# A nanobody against a Gracilibacillus SLAP domain-containing protein

The surface that the binder covers on this SLAP domain-containing protein from Gracilibacillus is built mainly from β-strands, bordered by loops and a little helix. It mixes charged and polar side chains with aliphatic and aromatic ones.

Target sequence: MQRLLLEDKWKKTISNQDLDIIEKVFNQTKTAEENEQIRIVPIRFAVNHRKDLLCITLIHNYAETNVDLTKVEINIRKNDEILASHLFEENRLQLDAKTSMPWTFIFPEDVIGKHDISGELSIDINYWKND

Starting nanobody (VHH), 123 residues: QVQLVESGGGLVQAGGSLRLSCTASGRTSSIGSMAWFRQAPGKERDRVSAIFIPPGQTWYHDSVKGRFTISRDNAKNTVYLQMNSLKPEDTAVYYCAALVPSSRSRRSSAYYWGQGTQVTVSS

Backbone model:
């Protein structure tokens, strides 16, 4: 049975409104498609006062084994075109088997460049299994 | 949908240099990153270096930092790997790869692969 892991640090730093949305999205997406192992689901995109792009996500590990996402490539798309691609090194981003976890990826303004980030954005994930 | 052609491998003495090239064709606008991997006999294929598109940030495996440099010529859709101070342990087949990203792993997060080019570093 898929489990939702909410770290205490996460609970203290995210709004109650976002927590409610995450739980709803978890229940809607907790079942894997055939042969699916890892899925990233966008919750919300936001821009802070420094013009960083915050990508609030829910990451699913549907597999029966733990997955190490401490080195993960994250891409932002608009209209099927890649606006940014970045390797994040996130020491705490490890998911137990059958576990889902919210995670916020922060793209500084200089990583996004001069691209128009208004409108509908999507997010993609790729990871290294061993390093 | 994406085709990759590598060149530049060969035999070189330890301490020498080689420059690998990889040209992408096809649906290149969907590429999120390009990378070099290598595979020595009896070992798993390991990522050596990557370049991210955009904004063109780079990544290097610790074993090659300071010796290898990845770069990209946007006009030619070509990625280079400049390999300096080569060591016998760098001997491997080197593969160019292009990542077309996806929100779902294993079925849609795929590297497109080149044919590989042999690099042999002799003592």

Numbering runs sequentially along each chain and follows no antibody scheme. All structures and binding outcomes described here are computed, not measured. The starting design, which has no reliably modelled pose on the target, serves as the current lead until a variant surpasses it.

## S108G

Against the target, the S108G form is predicted to perform worse than the current lead. Glycine removes a hydroxyl and adds flexibility to the binder's CDR3, but neither form docks reliably, so contacts cannot explain the decline.

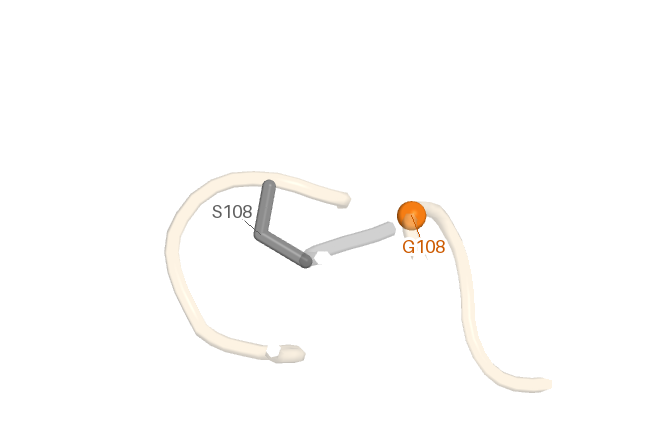
The S108G site, with no target residue near enough to draw; close-ups show old side chains in gray, new ones in orange and target residues in blue. Only one of the repeated predictions is pictured each time, with dashes for its possible hydrogen bonds; a bond that most other predictions lack is treated as absent in the text.

## S105P

The modelled interaction between the target and the S105P variant suffers. Proline restricts the CDR3 backbone, yet the binder still finds no dependable pose.

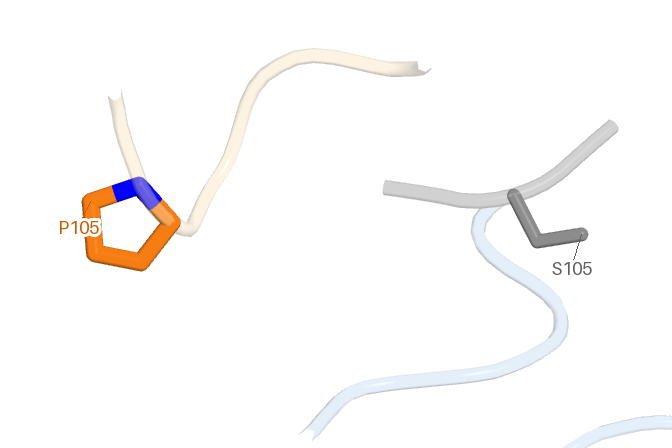
The S105P site, with no target residue near enough to draw.

## I31F, S102G, R106I and Y111S

Predicted binding of the variant combining I31F, S102G, R106I and Y111S is weaker than that of the current lead. It enlarges a CDR1 side chain and strips a hydroxyl, a charge and a ring from CDR3. Docking remains uncertain, and no single change can be blamed.

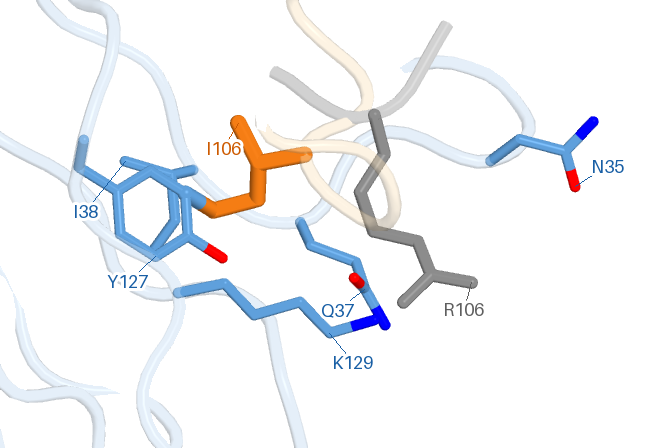
R106I with target Asn35, Gln37, Ile38, Tyr127 and Lys129.

## I53W

If I53W is applied, binding is predicted to rise sharply. A well-defined pose appears, in which the backbone of Trp53, in CDR2, hydrogen-bonds to the backbone of target Ser85. That bond does not need an indole, so the large ring may instead help shape the loop for meeting the strand. This variant becomes the current lead.

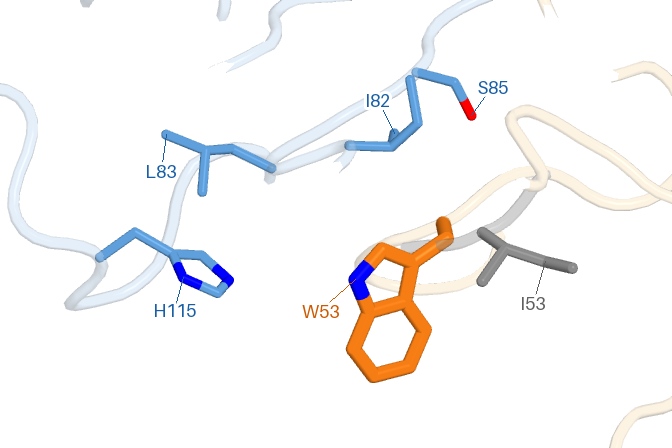
I53W with target Ile82, Leu83, Ser85 and His115.

## S33L

The S33L form is predicted to perform far worse than the current lead. In CDR1, Ser33 hydrogen-bonds to target Glu73; with leucine, the defined pose disappears. A bulkier side chain with no hydrogen-bond donor is probably a poor neighbour for that carboxylate.

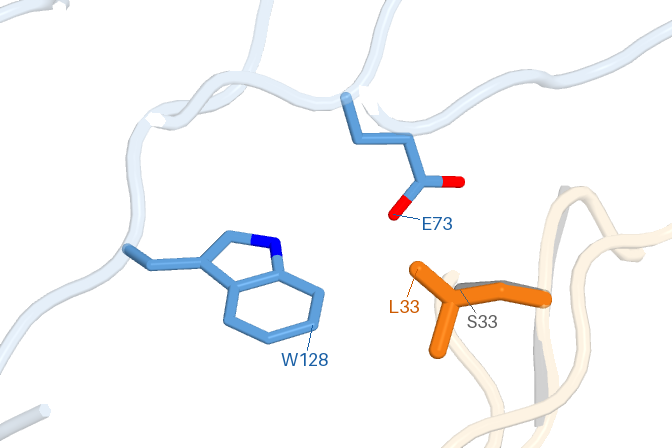
S33L overlaid on the earlier pose, with target Glu73 and Trp128.

## S109E

With S109E, the computed interaction suffers. Serine and glutamate at this CDR3 position both merely graze target Asn126, but the pose shifts. Binder Ser102 gains a backbone pairing with target Ile125, while binder Ser103 pairs with target Ile40 and makes a backbone hydrogen bond to Asp124. These gains do not explain the decline, although added negative charge may be unwelcome on a surface bearing several carboxylates.

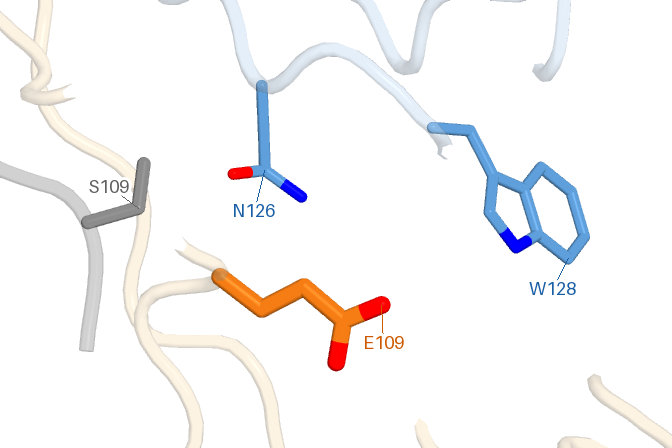
S109E with target Asn126 and Trp128.

## S29D, G32Y, S33Y and W59I

Predicted binding with S29D, G32Y, S33Y and W59I is much weaker than that of the current lead. The binder docks differently, and CDR1 loses the backbone hydrogen bonds from Ser29 to target Ile82 and from Gly32 to target Ser85. Tyr32 only brushes target Asn126, though Tyr33 still bonds to Glu73. In CDR2, Trp59 lies against target Leu87 and Trp128, whereas the smaller Ile59 just reaches Ser85. Any of these losses could contribute.

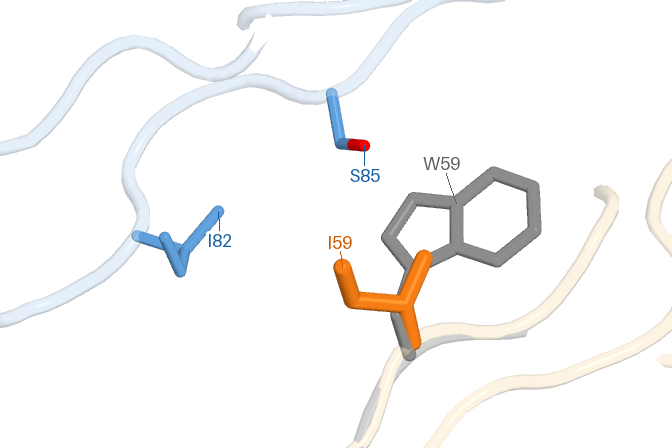
W59I with target Ile82 and Ser85.

## G32E, A50Q, S102I and R104Q

If G32E, A50Q, S102I and R104Q are applied together, binding is expected to fall steeply. In the resulting, different pose, Glu32 lacks glycine's bond to target Ser85, and Gln50 lacks alanine's contact with target Trp128. Ile102 rests on target Tyr127 in place of serine's backbone bond to Arg77. Gln104 gives up arginine's salt bridges to target Glu33 and Glu36, while also removing a positive charge from beside target Arg39. The individual effects cannot be separated.

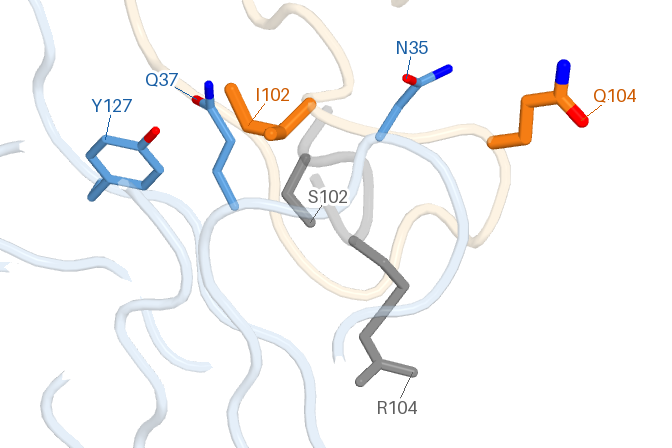
S102I and R104Q with target Asn35, Gln37 and Tyr127.

## A50G

Against the target, the A50G form is predicted to perform far worse than the current lead. The methyl group of Ala50, in CDR2, sits against target Trp128; glycine makes no lasting contact, and the binder docks elsewhere or at another angle. The methyl probably completes a snug fit around the indole, and may also steady the binder's backbone.

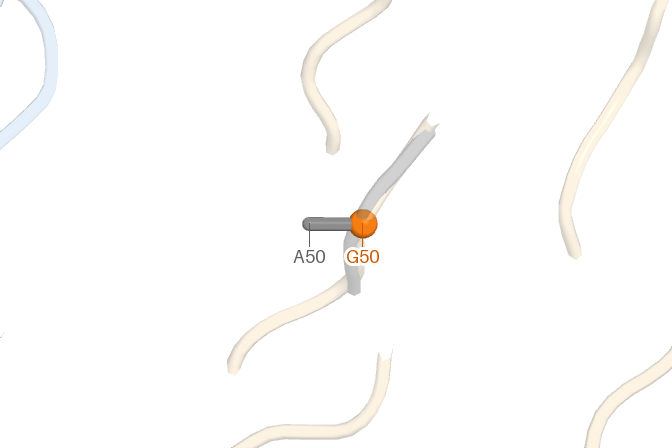
The A50G site, with no target residue near enough to draw.

## S30L, P54A, S102G and S109H

The modelled interaction suffers badly with S30L, P54A, S102G and S109H, and no reliable pose remains. In the current lead, Ser30 and Ser109 touch the target only lightly, whereas Pro54 packs against target Ala84 and Ser102 makes a backbone bond to target Arg77. Loosening CDR2 and CDR3 at these contacts is a plausible but unproven cause.

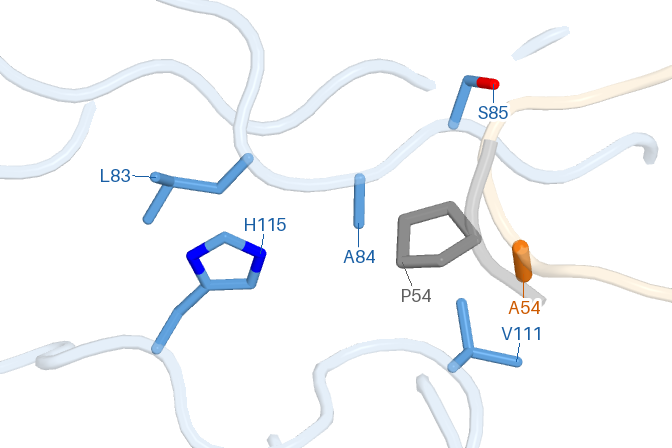
P54A overlaid on the earlier pose, with target Leu83, Ala84, Ser85, Val111 and His115.

## S30L, S105G, R106S and S108G

The variant carrying S30L, S105G, R106S and S108G is predicted to bind more strongly than the current lead. Leu30 packs against target Asp80, which serine only skims. In CDR3, none of the replaced residues holds a steady contact; afterwards, Gly105 brushes target Arg39 and Ile125, Ser106 brushes Ile38 and Ile125, and Gly108 stays clear. Binder Tyr111 gains a hydrogen bond to target Glu73, while Trp53 loses its bond to Ser85.

Smaller residues may let CDR3 settle closer, but the credit belongs to the set, and all four changes carry forward. S30L and S108G each appeared in a weaker variant earlier, a reminder that context matters.

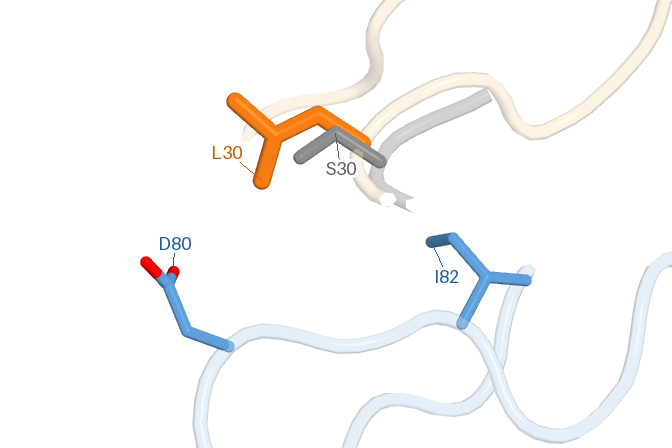
S30L with target Asp80 and Ile82.

## S102T

If S102T is applied, predicted binding goes down. Ser102 now lies lightly against target Arg77 and Asp124. Threonine forms a backbone pairing with target Ile125, but neighbouring binder Pro101 loses its packing on target Ile82. The branched side chain may reposition CDR3 at a net cost; as with S109E, a new bond to Ile125 brings no overall gain.

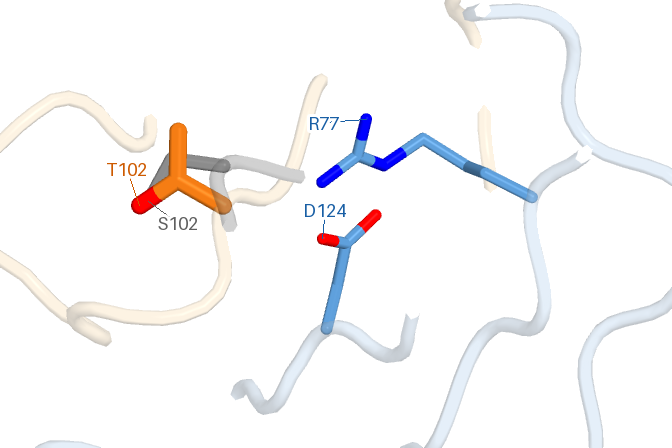
S102T with target Arg77 and Asp124.

## R107Q

The R107Q form is predicted to perform on a par with the current lead. Arginine's salt bridge from CDR3 to target Glu33 gives way to a glancing contact with Glu36, and binder Leu30 no longer packs on target Asp80. Neither contact seems essential, perhaps because water competes well for charged groups on loops. The current lead keeps Arg107.

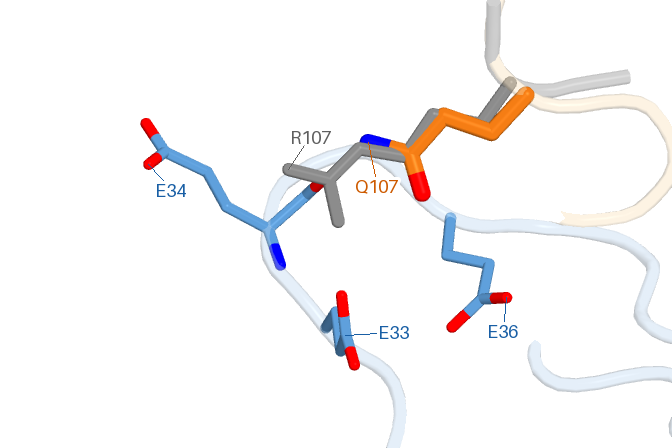
R107Q with target Glu33, Glu34 and Glu36.

## L99W

The computed interaction between the target and the L99W variant benefits. Like leucine, tryptophan at this CDR3 position packs on target Glu73 and Asn126, and it adds a hydrogen bond to Asn75. Binder Tyr111 exchanges its bond to Glu73 for packing on Asn126. An indole offers both a broad face and an NH donor, which probably suits this polar stretch of sheet. The variant becomes the current lead.

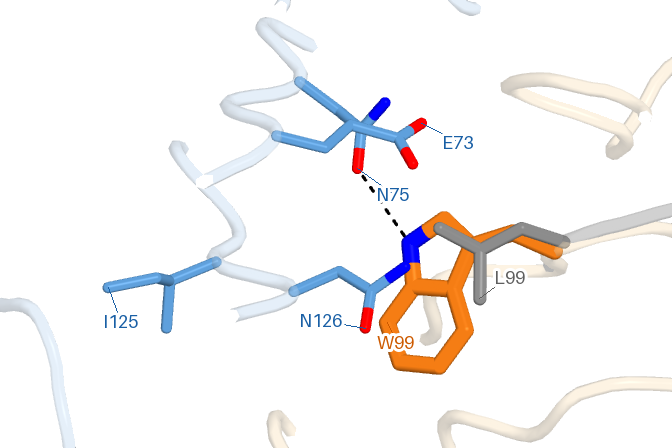
L99W with target Glu73, Asn75, Ile125 and Asn126.

## S33K, W53K, S103V and Y111F

Predicted binding with S33K, W53K, S103V and Y111F is far weaker than that of the current lead, and docking becomes unreliable. The changes remove the serine that bonds to target Glu73 and the hydroxyl of Tyr111, a residue now hydrogen-bonded to target Asn126. They also replace Trp53, lightly touching target Ile82 and Ser85, and Ser103, lightly touching Arg77 and Asp80. Lysine could in principle pair with Glu73, but does not rescue this combination.

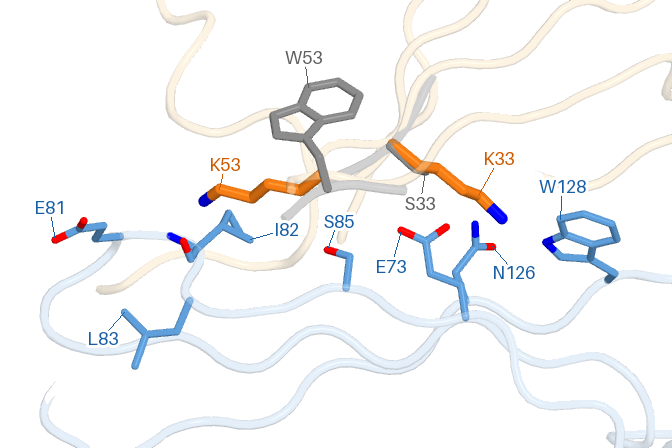
W53K and S33K overlaid on the earlier pose, with target residues including Glu73, Ile82, Ser85 and Trp128.

## W99G

If W99G is applied, binding is expected to drop sharply. Glycine loses the packing on target Glu73 and Asn126 and the bond to Asn75. Binder Pro101 also loses its packing on Asn75, and Tyr111 trades packing on Asn126 for a bond to Glu73. Since both leucine and glycine trail tryptophan, position 99 appears to need bulk, ideally with a donor, and may support its neighbours.

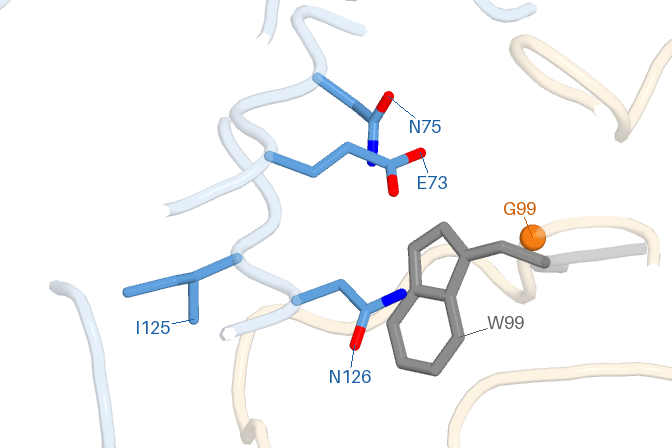
W99G with target Glu73, Asn75, Ile125 and Asn126.

## S33T, S106F, R107L and Y111W

The form with S33T, S106F, R107L and Y111W is predicted to perform far worse than the current lead, leaving no trustworthy pose. Threonine keeps a hydroxyl but adds a branch beside target Glu73. In CDR3, phenylalanine replaces a serine skimming target Glu36 and Ile38, leucine removes the salt bridge to Glu33, and tryptophan enlarges the ring beside Asn126. Crowding is possible, and given R107Q, the lost charge alone is an unlikely explanation.

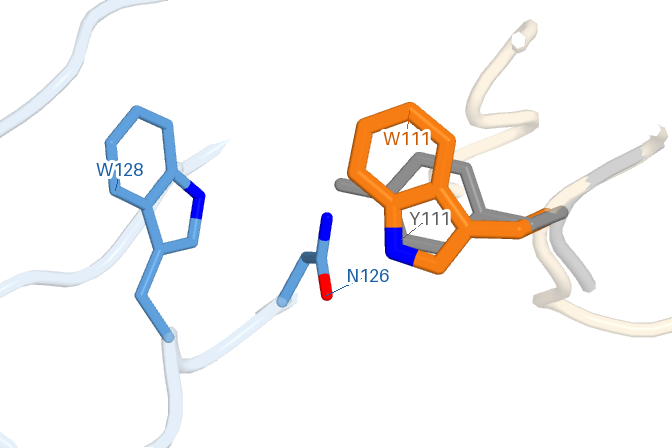
Y111W overlaid on the earlier pose, with target Asn126 and Trp128.

## F52M, P55G, S103G and S106R

The modelled interaction suffers severely with F52M, P55G, S103G and S106R, and the binder no longer docks reliably. In the current lead's CDR2, Phe52 packs against target Glu73, Ser85, Leu87 and Trp128, and Pro55 against Val111, while the two CDR3 serines make only light contact. Replacing both rings with flexible residues is the likelier cause, though neither change is tested alone.

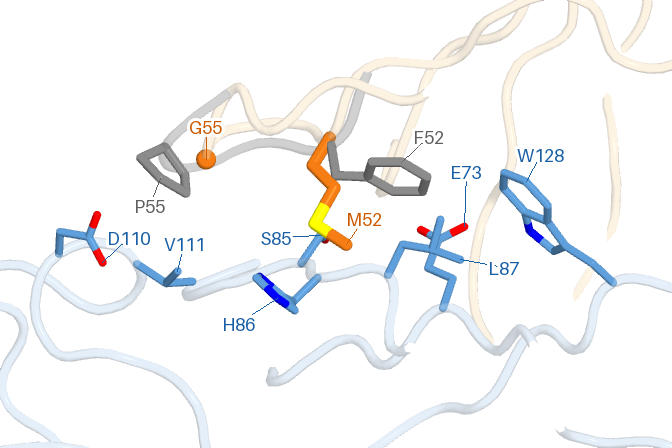
F52M and P55G overlaid on the earlier pose, with target residues including Glu73, Ser85, Leu87, Val111 and Trp128.

## The resulting design and what the target favors

The best design overall carries S30L, I53W, L99W, S105G, R106S and S108G. It has a well-defined modelled interface and is predicted to bind far better than the start.

Final sequence: QVQLVESGGGLVQAGGSLRLSCTASGRTSLIGSMAWFRQAPGKERDRVSAIFWPPGQTWYHDSVKGRFTISRDNAKNTVYLQMNSLKPEDTAVYYCAAWVPSSRGSRGSAYYWGQGTQVTVSS

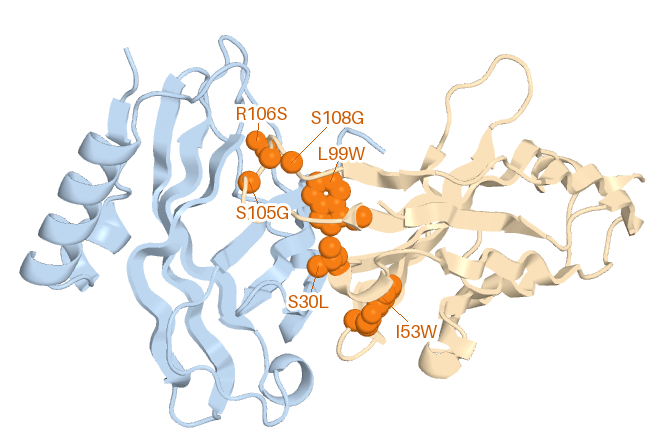
The final complex, with the target pale blue, the binder pale orange and side chains that differ from the start as orange spheres.

The predictions favor close nonpolar packing around target Trp128 and Leu87. Binder Ala50, Phe52 and Trp59 provide it, with framework Arg47 also resting on Trp128; among these, the need for a side chain is shown directly only at position 50. Along the target strand containing Ser85, binder Gly32 and Pro54 make backbone hydrogen bonds and Gln57 bonds to His86 and Leu87, while Pro55 meets Val111 in the nearby helix. Tryptophan is strongly favored over isoleucine at binder position 53 despite its light final contact.

The polar patch of target Glu73, Asn75 and Asn126 favors side chains that can hydrogen-bond: a small serine at binder position 33 and a large tryptophan at 99, accompanied by Tyr111. Binder Pro101 packs on target Asn75, Ile82 and Asp124, and serine is preferred to threonine at 102. Small residues at 105, 106 and 108 are favored as a group with Leu30, while position 107 accepts arginine or glutamine.

The predictions argue against leucine at 33, glycine at 50 or 99, glutamate at 109 and, less certainly, replacing the rings of CDR2. They also give no reason to pursue extra CDR3 backbone bonds at the expense of the established pose and packing.